The target was a YopX family protein from Prevotellaceae.

Target sequence: MRTIKFRGKDVFTDAWRYGDLVHNQKVTTTGLEPRTMVGGYEVDPETVGQYTGLKDKNGKEIYEGDVLRSDTYPFSCIEDGVRDNYFAVVYYYEEYARFVTVTIKNPVSNVRGISEGNHGDVSRDEMLYFEVVGSVHDKEWQEKLNLKTE

Starting binder sequence: MLRVNVRLPGGEVMELRVPPTPEGIERAIRYVEEYNEEYKRRNGRLLMSPGFIEDLRAFIRYARERYLARQ

The two are predicted to dock like this:
């Protein structure tokens, strides 16, 4: 059975919440307003991400919006000896209705060419090369990697 | 000789043995381009985007520079 679940950032605490996604309404001083809930908590809808169904090399569940790191992906050279980090974001690509990885930092940073926006598969074999290190919705990762929020 | 591992889209790993010269790099890239064209003939679409191949070229050039600096 395919596992379907979500996460989102709690609007009051900024903590990640996990579970079922619910769109309902809340009573406010101006009437009924829409709200987004994950795991019974109100969350920021812009931070909602779906579980991909796959785990990283350490067994951590991979969600839409996760920042992935590898020191060998997609290229490595034995004689080089340098283990620069490759970073990508798990993104939902609507045109193909699937999750993909989108490159956000290539170890060959000064010769990026047209690699920005390059993407790879989110698959069981590919995800074994990656470690989840954060999310695009974490301010520290947005600043640290100069991430594109859009 | 540079031993470059390329994780192709779809999970297969290609190992390239690249002489650390500009000519060696271009021969390696031609091999990859030919592989990509053969894949297209068999499957109706390219395995690797032009951007993927340009990233590979840049990576090998960078690896060559660091390797030679240690000589």
């Amino acid at each position: 059975m395919r596992t379907i679940k979500f996460r989102g950032k709690d609007v009051f605490t900024d903590a990640w919440r996990y579970g079922d996604l619910v769109h309902n309404q809340k009573v406010t001083t101006t009437g009924l307003e829409p709200r987004t809930m994950v795991g019974g908590y109100e969350v920021d809808p812009e931070t909602v991400g779906q579980y991909t169904g796959l785990k990283d090399k350490n067994g951590k569940e991979i969600y839409e919006g996760d920042v992935l790191r590898s020191d060998t992906y997609p290229f490595s050279c034995i004689e080089d000896g340098v283990r620069d980090n490759y970073f990508a974001v798990v993104y939902y690509y609507e045109e193909y209705a699937r999750f993909v990885t989108v490159t956000i930092k290539n170890p060959v940073s000064n010769v990026r060419g047209i690699s920005e926006g390059n993407h790879g598969d989110v698959s069981r074999d590919e995800m074994l090369y990656f470690e989840v290190v954060g999310s695009v919705h974490d301010k520290e990762w947005q600043e640290k990697l100069n991430l594109k929020t859009e | 000789m540079l031993r470059v591992n390329v994780r192709l889209p779809g999970g297969e790993v290609m190992e390239l043995r690249v002489p650390p010269t500009p000519e060696g790099i271009e021969r390696a890239i031609r091999y990859v381009e030919e592989y990509n064209e053969e894949y297209k003939r068999r499957n109706g679409r390219l395995l690797m985007s032009p951007g993927f191949i340009e990233d590979l070229r840049a990576f090998i050039r960078y690896a060559r520079e660091r390797y030679l600096a240690r000589q």

None of these binders was made or assayed, and all structures and effects on binding are computational predictions.

The first candidate carried Leu2→Phe, Arg3→Ser and Phe59→Leu, and its predicted binding was weaker. In the starting design, Leu2 and Arg3 of the binder's first strand lay against target Cys77 and Ile78, respectively, and Arg3 formed a salt bridge with target Glu79. Phe59, in the second helix, covered target Phe75, Ser76 and Cys77. The candidate could not be placed reliably, but losing the charge or the broad aromatic surface may have contributed.

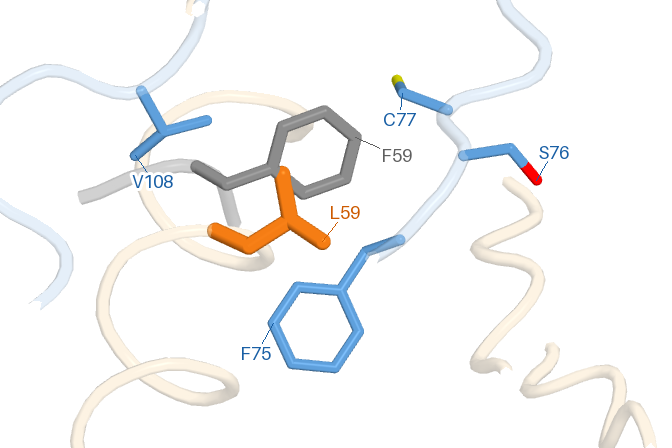
Phe59→Leu near target Phe75, Ser76, Cys77 and Val108, with the old side chain gray, the new one orange and target residues blue. Each close-up shows one of several predicted models, with close polar atoms joined by dashes; only those that persist from model to model count as bonds in the text.

Leu2→Gln, Arg7→Glu, Gly51→Ala and Phe59→Ile were together predicted to impair binding. Arg7, on the first strand, had rested against target Tyr73, Pro74 and Tyr129, whereas Gly51, in the second helix, had no consistent partner. No dependable complex emerged. Possible costs included reversing the charge at position 7, near acidic target Glu126, and removing the Phe59 ring.

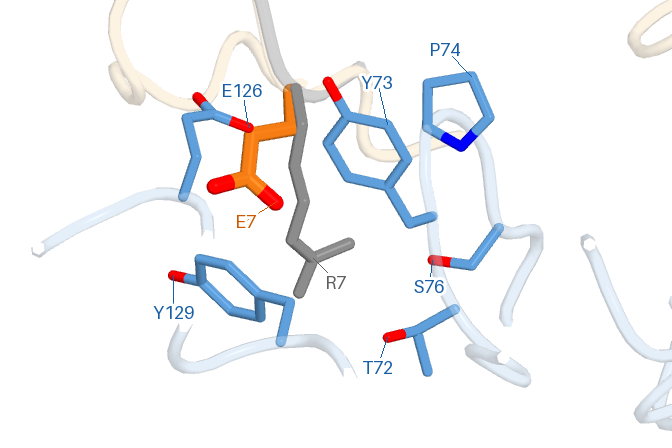
Arg7→Glu, overlaid on the earlier design's pose, near target Tyr73, Pro74, Glu126 and Tyr129.

With Arg3→Gln, Leu8→Val and Arg70→Leu, predicted binding was essentially unchanged. Gln3 lost the salt bridge to target Glu79 but kept the backbone hydrogen bond to target Ile78. Near the end of the second helix, Leu70 traded hydrogen bonds to the backbone of target Glu79 and Asp80 for contact with target Gly81; position 8 stayed off the interface. Neither arginine appeared essential here, and the starting sequence remained the working design.

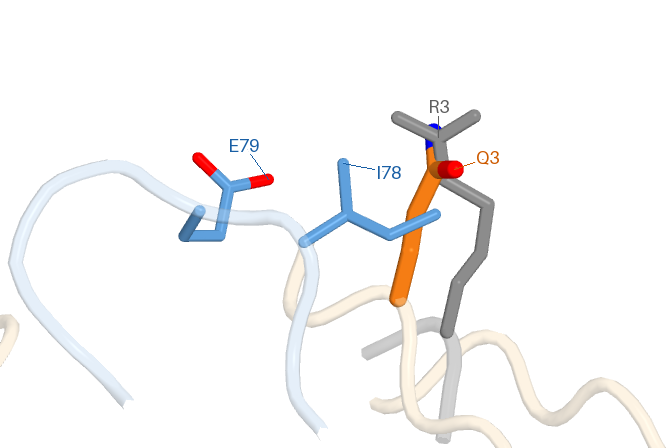
Arg3→Gln beside target Ile78 and Glu79.

The modelled interaction got weaker with Leu2→Ala, Asp55→Glu, Leu56→Pro and Arg66→Glu, and the binder's position became uncertain. In the second helix, Asp55 and Leu56 had contacted target Phe75, and Arg66 had paired with target Asp80. Proline could have distorted the helix, while Glu66 would have brought like charges together.

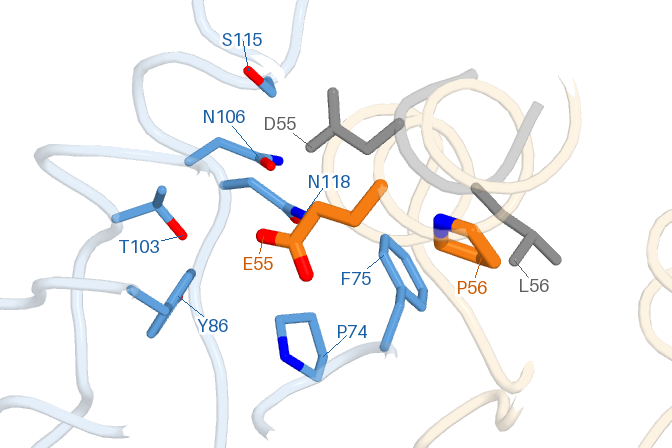
Asp55→Glu and Leu56→Pro, overlaid on the earlier design's pose, near target Pro74, Phe75 and Ser115.

Combining Asn5→Ile, Val6→Tyr and Asp55→Asn also weakened predicted binding. Asn5 had paired its backbone with target Ser76, while Val6 and Asp55 lay against target Phe75. Tyrosine may have been too bulky for the space valine filled, although no reliable model was available to confirm this.

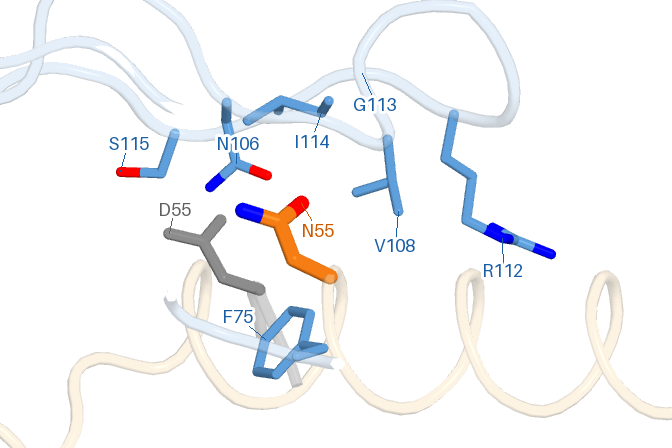
Asp55→Asn near target Phe75, Gly113, Ile114 and Ser115.

A candidate with Asn5→Gly, Phe52→Tyr and Ala63→Pro was predicted to bind more weakly and had no well-defined placement. Phe52 and Ala63, both in the second helix, had met target Phe75 and Cys77, respectively. Glycine may have loosened the strand paired with target Ser76, and proline may have disrupted the helix.

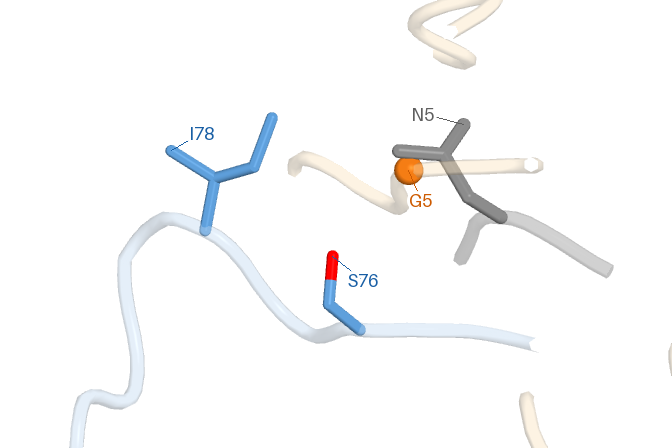
Asn5→Gly beside target Ser76 and Ile78.

For Val6→Met, Ala58→Val and Phe59→Gln, predicted binding was weaker. Val6 and Phe59 had both contacted target Phe75, and Ala58 of the second helix had touched target Val111. The new complex was too uncertain to interpret, but polar glutamine was plausibly a poor substitute for a ring covering a largely nonpolar patch.

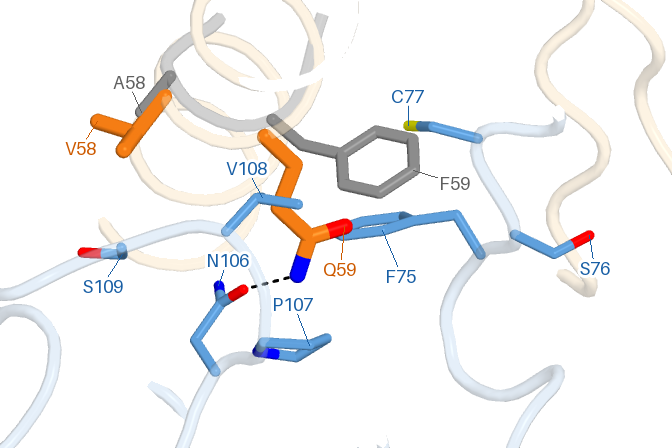
Phe59→Gln and Ala58→Val near target Phe75, Ser76, Cys77 and Val108.

Gly51→Glu, Ala58→Glu, Tyr62→Asp and Ala63→Met, all in the second helix, made the modelled interaction much stronger. Previously unengaged, position 51 now hydrogen-bonded to target Ser115. Asp62 exchanged tyrosine's contact with target Val108 for a hydrogen bond to the backbone of target Arg112. Met63 kept alanine's contacts with target Cys77 and Asp80 and also reached target Val111, which position 58 no longer touched. Binder Phe52 gained contact with target Ile114, and binder Asp55 bonded to target Ser115. Closer engagement of this target loop probably explained the gain, though no single mutation could be credited. This became the working design.

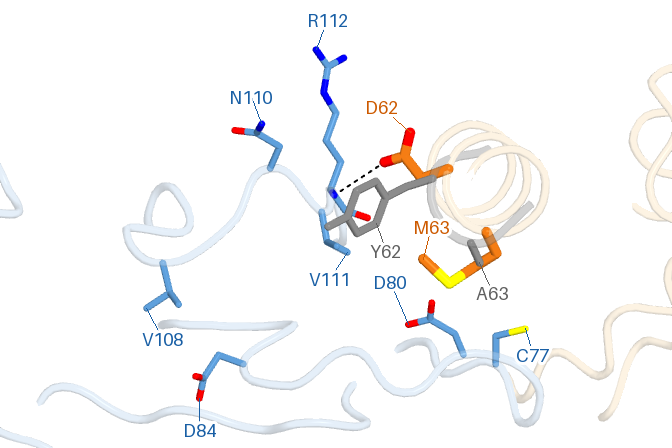
Tyr62→Asp and Ala63→Met near target Cys77, Asp80, Val111 and Arg112.

On that background, Glu15→Tyr, Asp55→Asn, Leu56→Phe and Arg66→Tyr were predicted to impair binding severely, leaving no credible complex. Glu15, on the second strand, had only grazed target Ile78. More plausibly, Phe56 crowded target Phe75 where leucine had fitted, or the loss of the Arg66 salt bridge to target Asp80 was costly. Asn55 may also have altered the bonding to target Ser115.

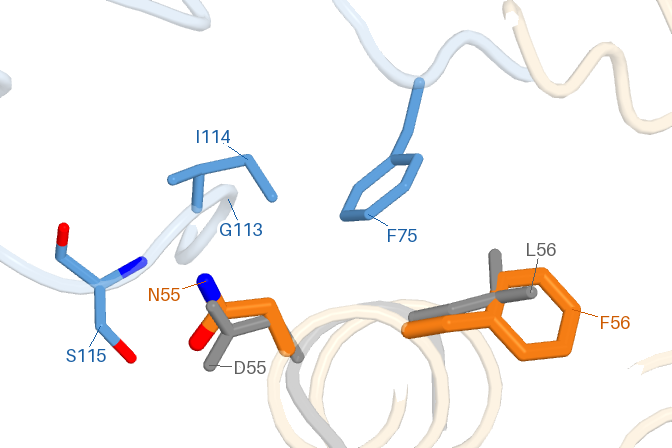
Asp55→Asn and Leu56→Phe, overlaid on the earlier design's pose, near target Phe75, Gly113, Ile114 and Ser115.

Predicted binding was much weaker with Val4→Leu, Asp55→Glu and Tyr67→Ser. Val4 on the first strand had contacted target Cys77, Tyr67 on the second helix had contacted target Glu79, and Asp55 had sat between target Phe75 and the Gly113–Ser115 loop. Longer side chains at positions 4 and 55 may have fitted poorly, but the binder could not be located with confidence.

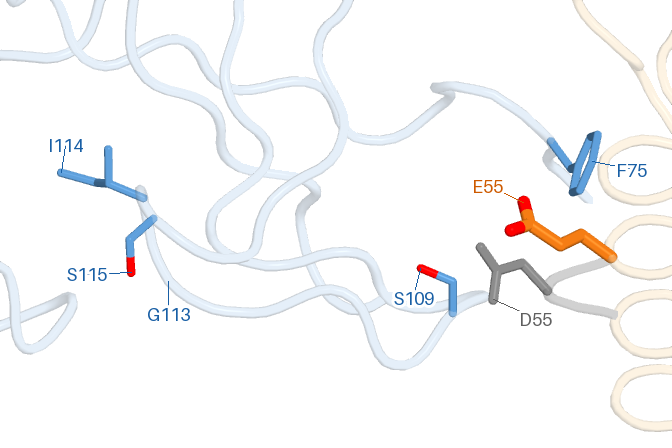
Asp55→Glu near target Phe75, Gly113, Ile114 and Ser115.

The modelled interaction got far weaker with Asp55→Glu, Arg61→Lys, Asp62→Arg and Arg70→Lys. Glu55 still touched target Phe75 but lost target Gly113–Ser115. Arg62 gave up the bond to target Arg112, instead pairing with target Asp84 and the backbone of target Pro107. Lys70 kept the bond to the backbone of target Glu79, and position 61 remained unengaged. Binder Glu51 and Phe52 also lost their loop contacts, suggesting that the new bonds could not compensate for releasing the loop.

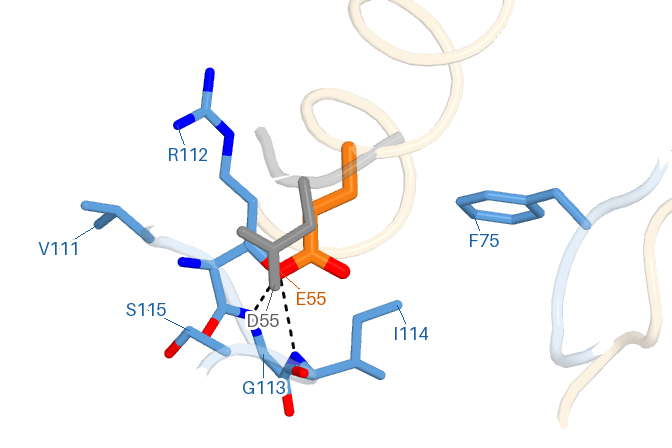
Asp55→Glu with target Phe75 and the Val111–Ser115 loop.

Asn5→Gln, Asp55→Leu, Asp62→Phe and Arg70→Gln gave much weaker predicted binding and no trustworthy arrangement of the chains. The aspartates had hydrogen-bonded to target Ser115 and Arg112, respectively. Their larger, nonpolar replacements could not accept such bonds and may have obstructed the loop.

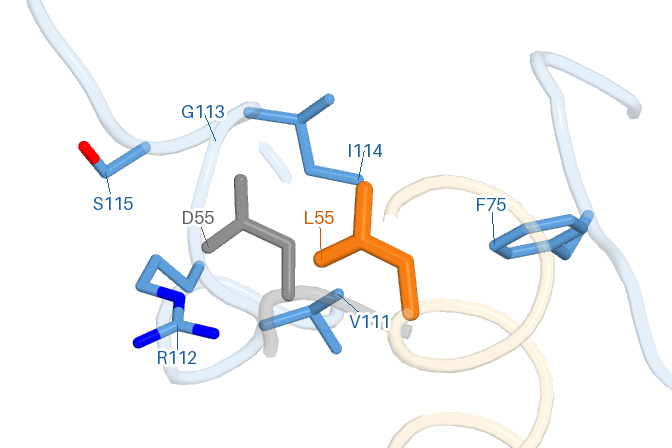
Asp55→Leu near target Phe75, Arg112 and Ser115.

With Asn5→Glu, Asp55→Tyr and Tyr67→Glu, predicted binding was far weaker, and the binding mode was unresolved. Tyrosine may have been too large for the site aspartate occupied beside target Gly113–Ser115. Glu67 would also have placed a negative charge where a ring had rested against target Glu79.

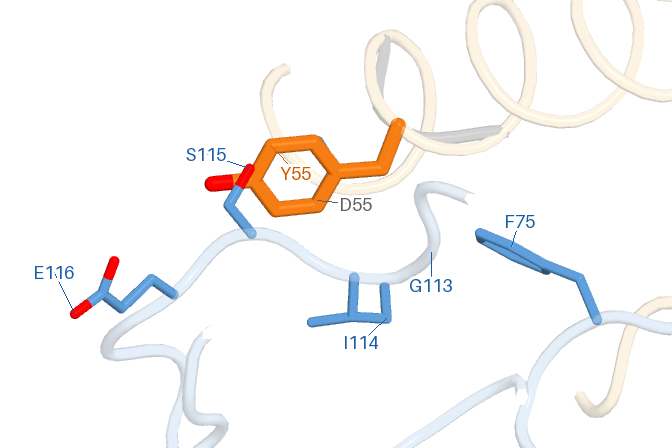
Asp55→Tyr, overlaid on the earlier design's pose, near target Phe75, Gly113, Ile114 and Ser115.

Asn5→Arg, Phe59→Tyr, Arg66→Lys and Arg70→Lys were predicted to impair binding greatly. Arg5 kept its backbone pairing with target Ser76 and reached target Ile78. Tyr59 retained phenylalanine's contacts and added a hydrogen bond to the backbone of target Cys77. Lys66 lost contact with target Val82 but paired with target Asp84 as well as Asp80, and Lys70 still bonded to target Glu79. These contacts did not explain the large decline.

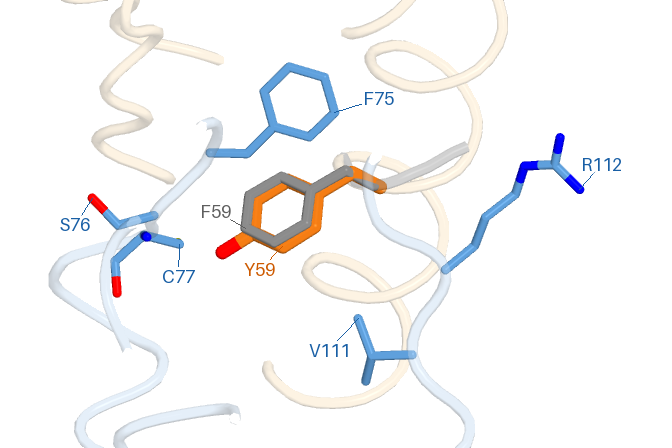
Phe59→Tyr among target Phe75, Ser76, Cys77, Val111 and Arg112.

The modelled interaction was much weaker for Met1→Asn, Arg3→Lys, Phe59→Asp and Arg70→Leu, with no convincing placement. Met1, at the binder's N-terminus, had only brushed target Glu79, and Leu70 had been tolerated earlier. The likeliest cause was Asp59, which put a small, charged group where a ring had covered target Phe75, Cys77 and Val111.

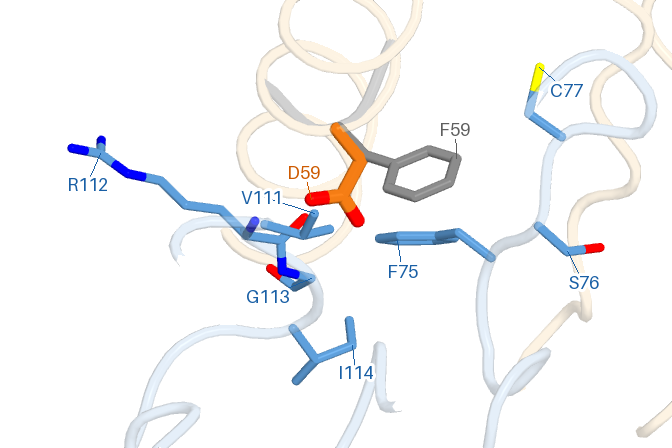
Phe59→Asp, overlaid on the earlier design's pose, near target Phe75, Cys77 and Val111.

Arg3→Gln, Arg7→Ala and Arg70→Met weakened predicted binding. Gln3 and Ala7 preserved the strand's backbone pairing, but lost the salt bridges to target Glu79 and Glu126, respectively, and Ala7 lost a hydrogen bond to target Tyr129. Met70 no longer bonded to target Glu79. Binder Glu51 and Asp62 also lost their hydrogen bonds to the target loop. New backbone bonds from binder residues 8, 11 and 12 to target Tyr129 apparently did not offset these losses.

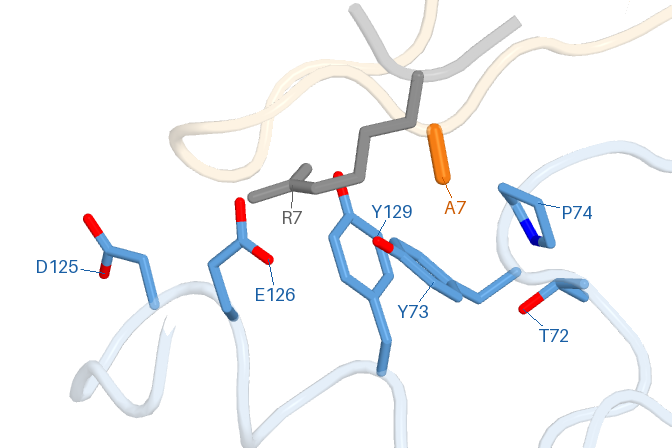
Arg7→Ala near target Tyr73, Pro74, Glu126 and Tyr129.

For Asn5→Asp, Asp55→Glu and Leu56→Ala, predicted binding was much weaker. Asp5 still paired with target Ser76, and Ala56 still touched target Phe75, though with less nonpolar surface to offer. Glu55 reached target Val111 but lost target Ser115. Binder Arg7 lost its bonds to target Glu126 and Tyr129, and binder Asp62 its bond to target Arg112, suggesting a disturbance beyond the mutated sites.

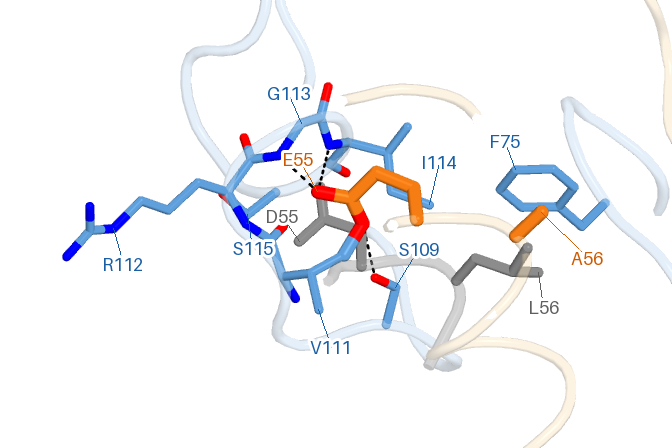
Asp55→Glu and Leu56→Ala near target Phe75, Val111 and Ser115.

Glu12→Arg, Tyr31→Asp and Asp55→Gly were predicted to improve binding. Position 12, on the second strand, had been unengaged and now bonded through its backbone to target Tyr129, as did binder Leu8. Position 31, in the first helix, stayed off the interface. Binder Arg7 traded its bonds to target Glu126 and Tyr129 for a hydrogen bond to target Ser76 and contact with target Thr72. Gly55 lost the bonds to target Ser115 and only skimmed the target, so those bonds were apparently dispensable. Removing the side chain may have let the loop settle against the helix, although this mutation was not tested alone. The candidate became the working design.

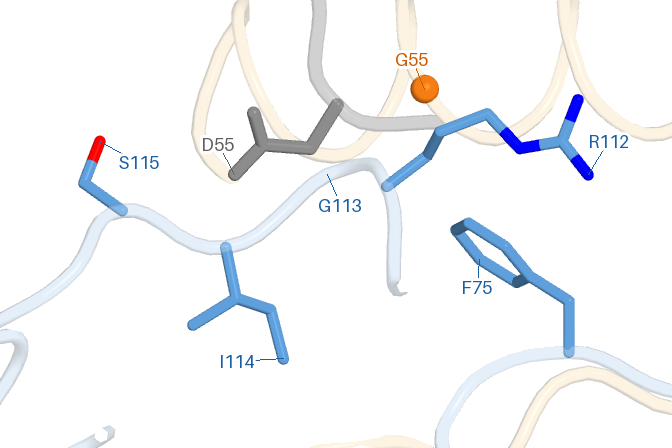
Asp55→Gly near target Phe75, Arg112, Gly113 and Ser115.

Phe52→Met, Gly55→Asp and Met63→Lys made the modelled interaction far weaker. Met52 kept contact with target Phe75 but lost target Pro74 and a backbone hydrogen bond to target Gly113. The restored Asp55 touched target Val111 without regaining target Ser115, and binder Glu51 lost contact with target Gly113. Lys63 kept methionine's contacts and added a salt bridge to target Asp80, which seemingly could not make up for the loosened loop.

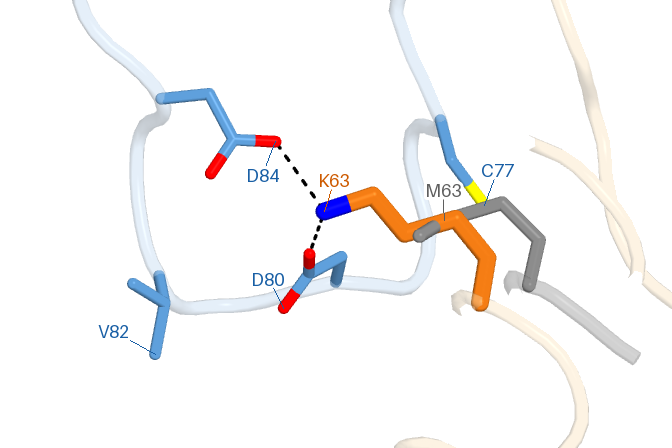
Met63→Lys near target Cys77, Asp80, Val82 and Asp84.

The best design overall therefore carried Glu12→Arg, Tyr31→Asp, Gly51→Glu, Asp55→Gly, Ala58→Glu, Tyr62→Asp and Ala63→Met. Its interface was modelled with confidence, and its predicted binding was much stronger than that of the starting design.

Final binder sequence: MLRVNVRLPGGRVMELRVPPTPEGIERAIRDVEEYNEEYKRRNGRLLMSPEFIEGLREFIRDMRERYLARQ

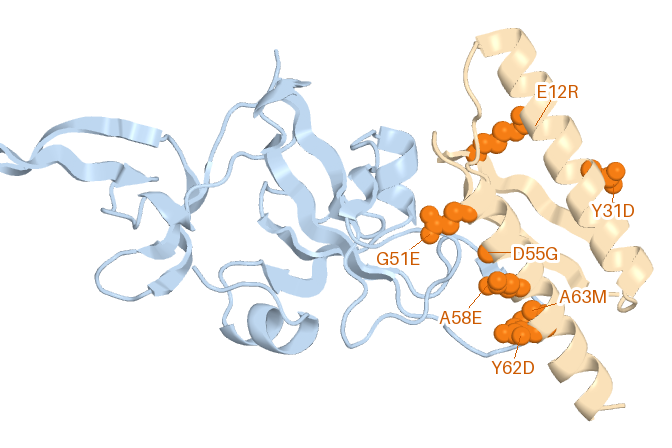
The final complex, with the target pale blue, the binder pale orange and side chains that differ from the start shown as orange spheres.

Overall, the predictions favored a binder whose first strand paired, through residues 3, 5 and 7, with the backbone of target Ile78, Ser76 and Pro74, and whose following turn bonded to target Glu126 and Tyr129. They favored nonpolar side chains over target Phe75 and Cys77: aliphatic at binder positions 2, 4, 6, 56 and 63, and phenylalanine at 52 and 59. Binder arginines at 3, 66 and 70 complemented target Glu79 and Asp80, though those at 3 and 70 appeared replaceable, and Arg7 lay along target Thr72–Pro74. The target's Arg112–Ser115 loop was best met by binder Glu51, bonding to Ser115, and binder Asp62, forming a salt bridge with Arg112, with glycine between them at 55. Because mutations always came in groups, individual preferences remained inferences, but the predictions disfavored replacing Phe59, placing anything larger than aspartate at 55, introducing proline into the second helix, and gaining salt bridges at the expense of contact with the loop.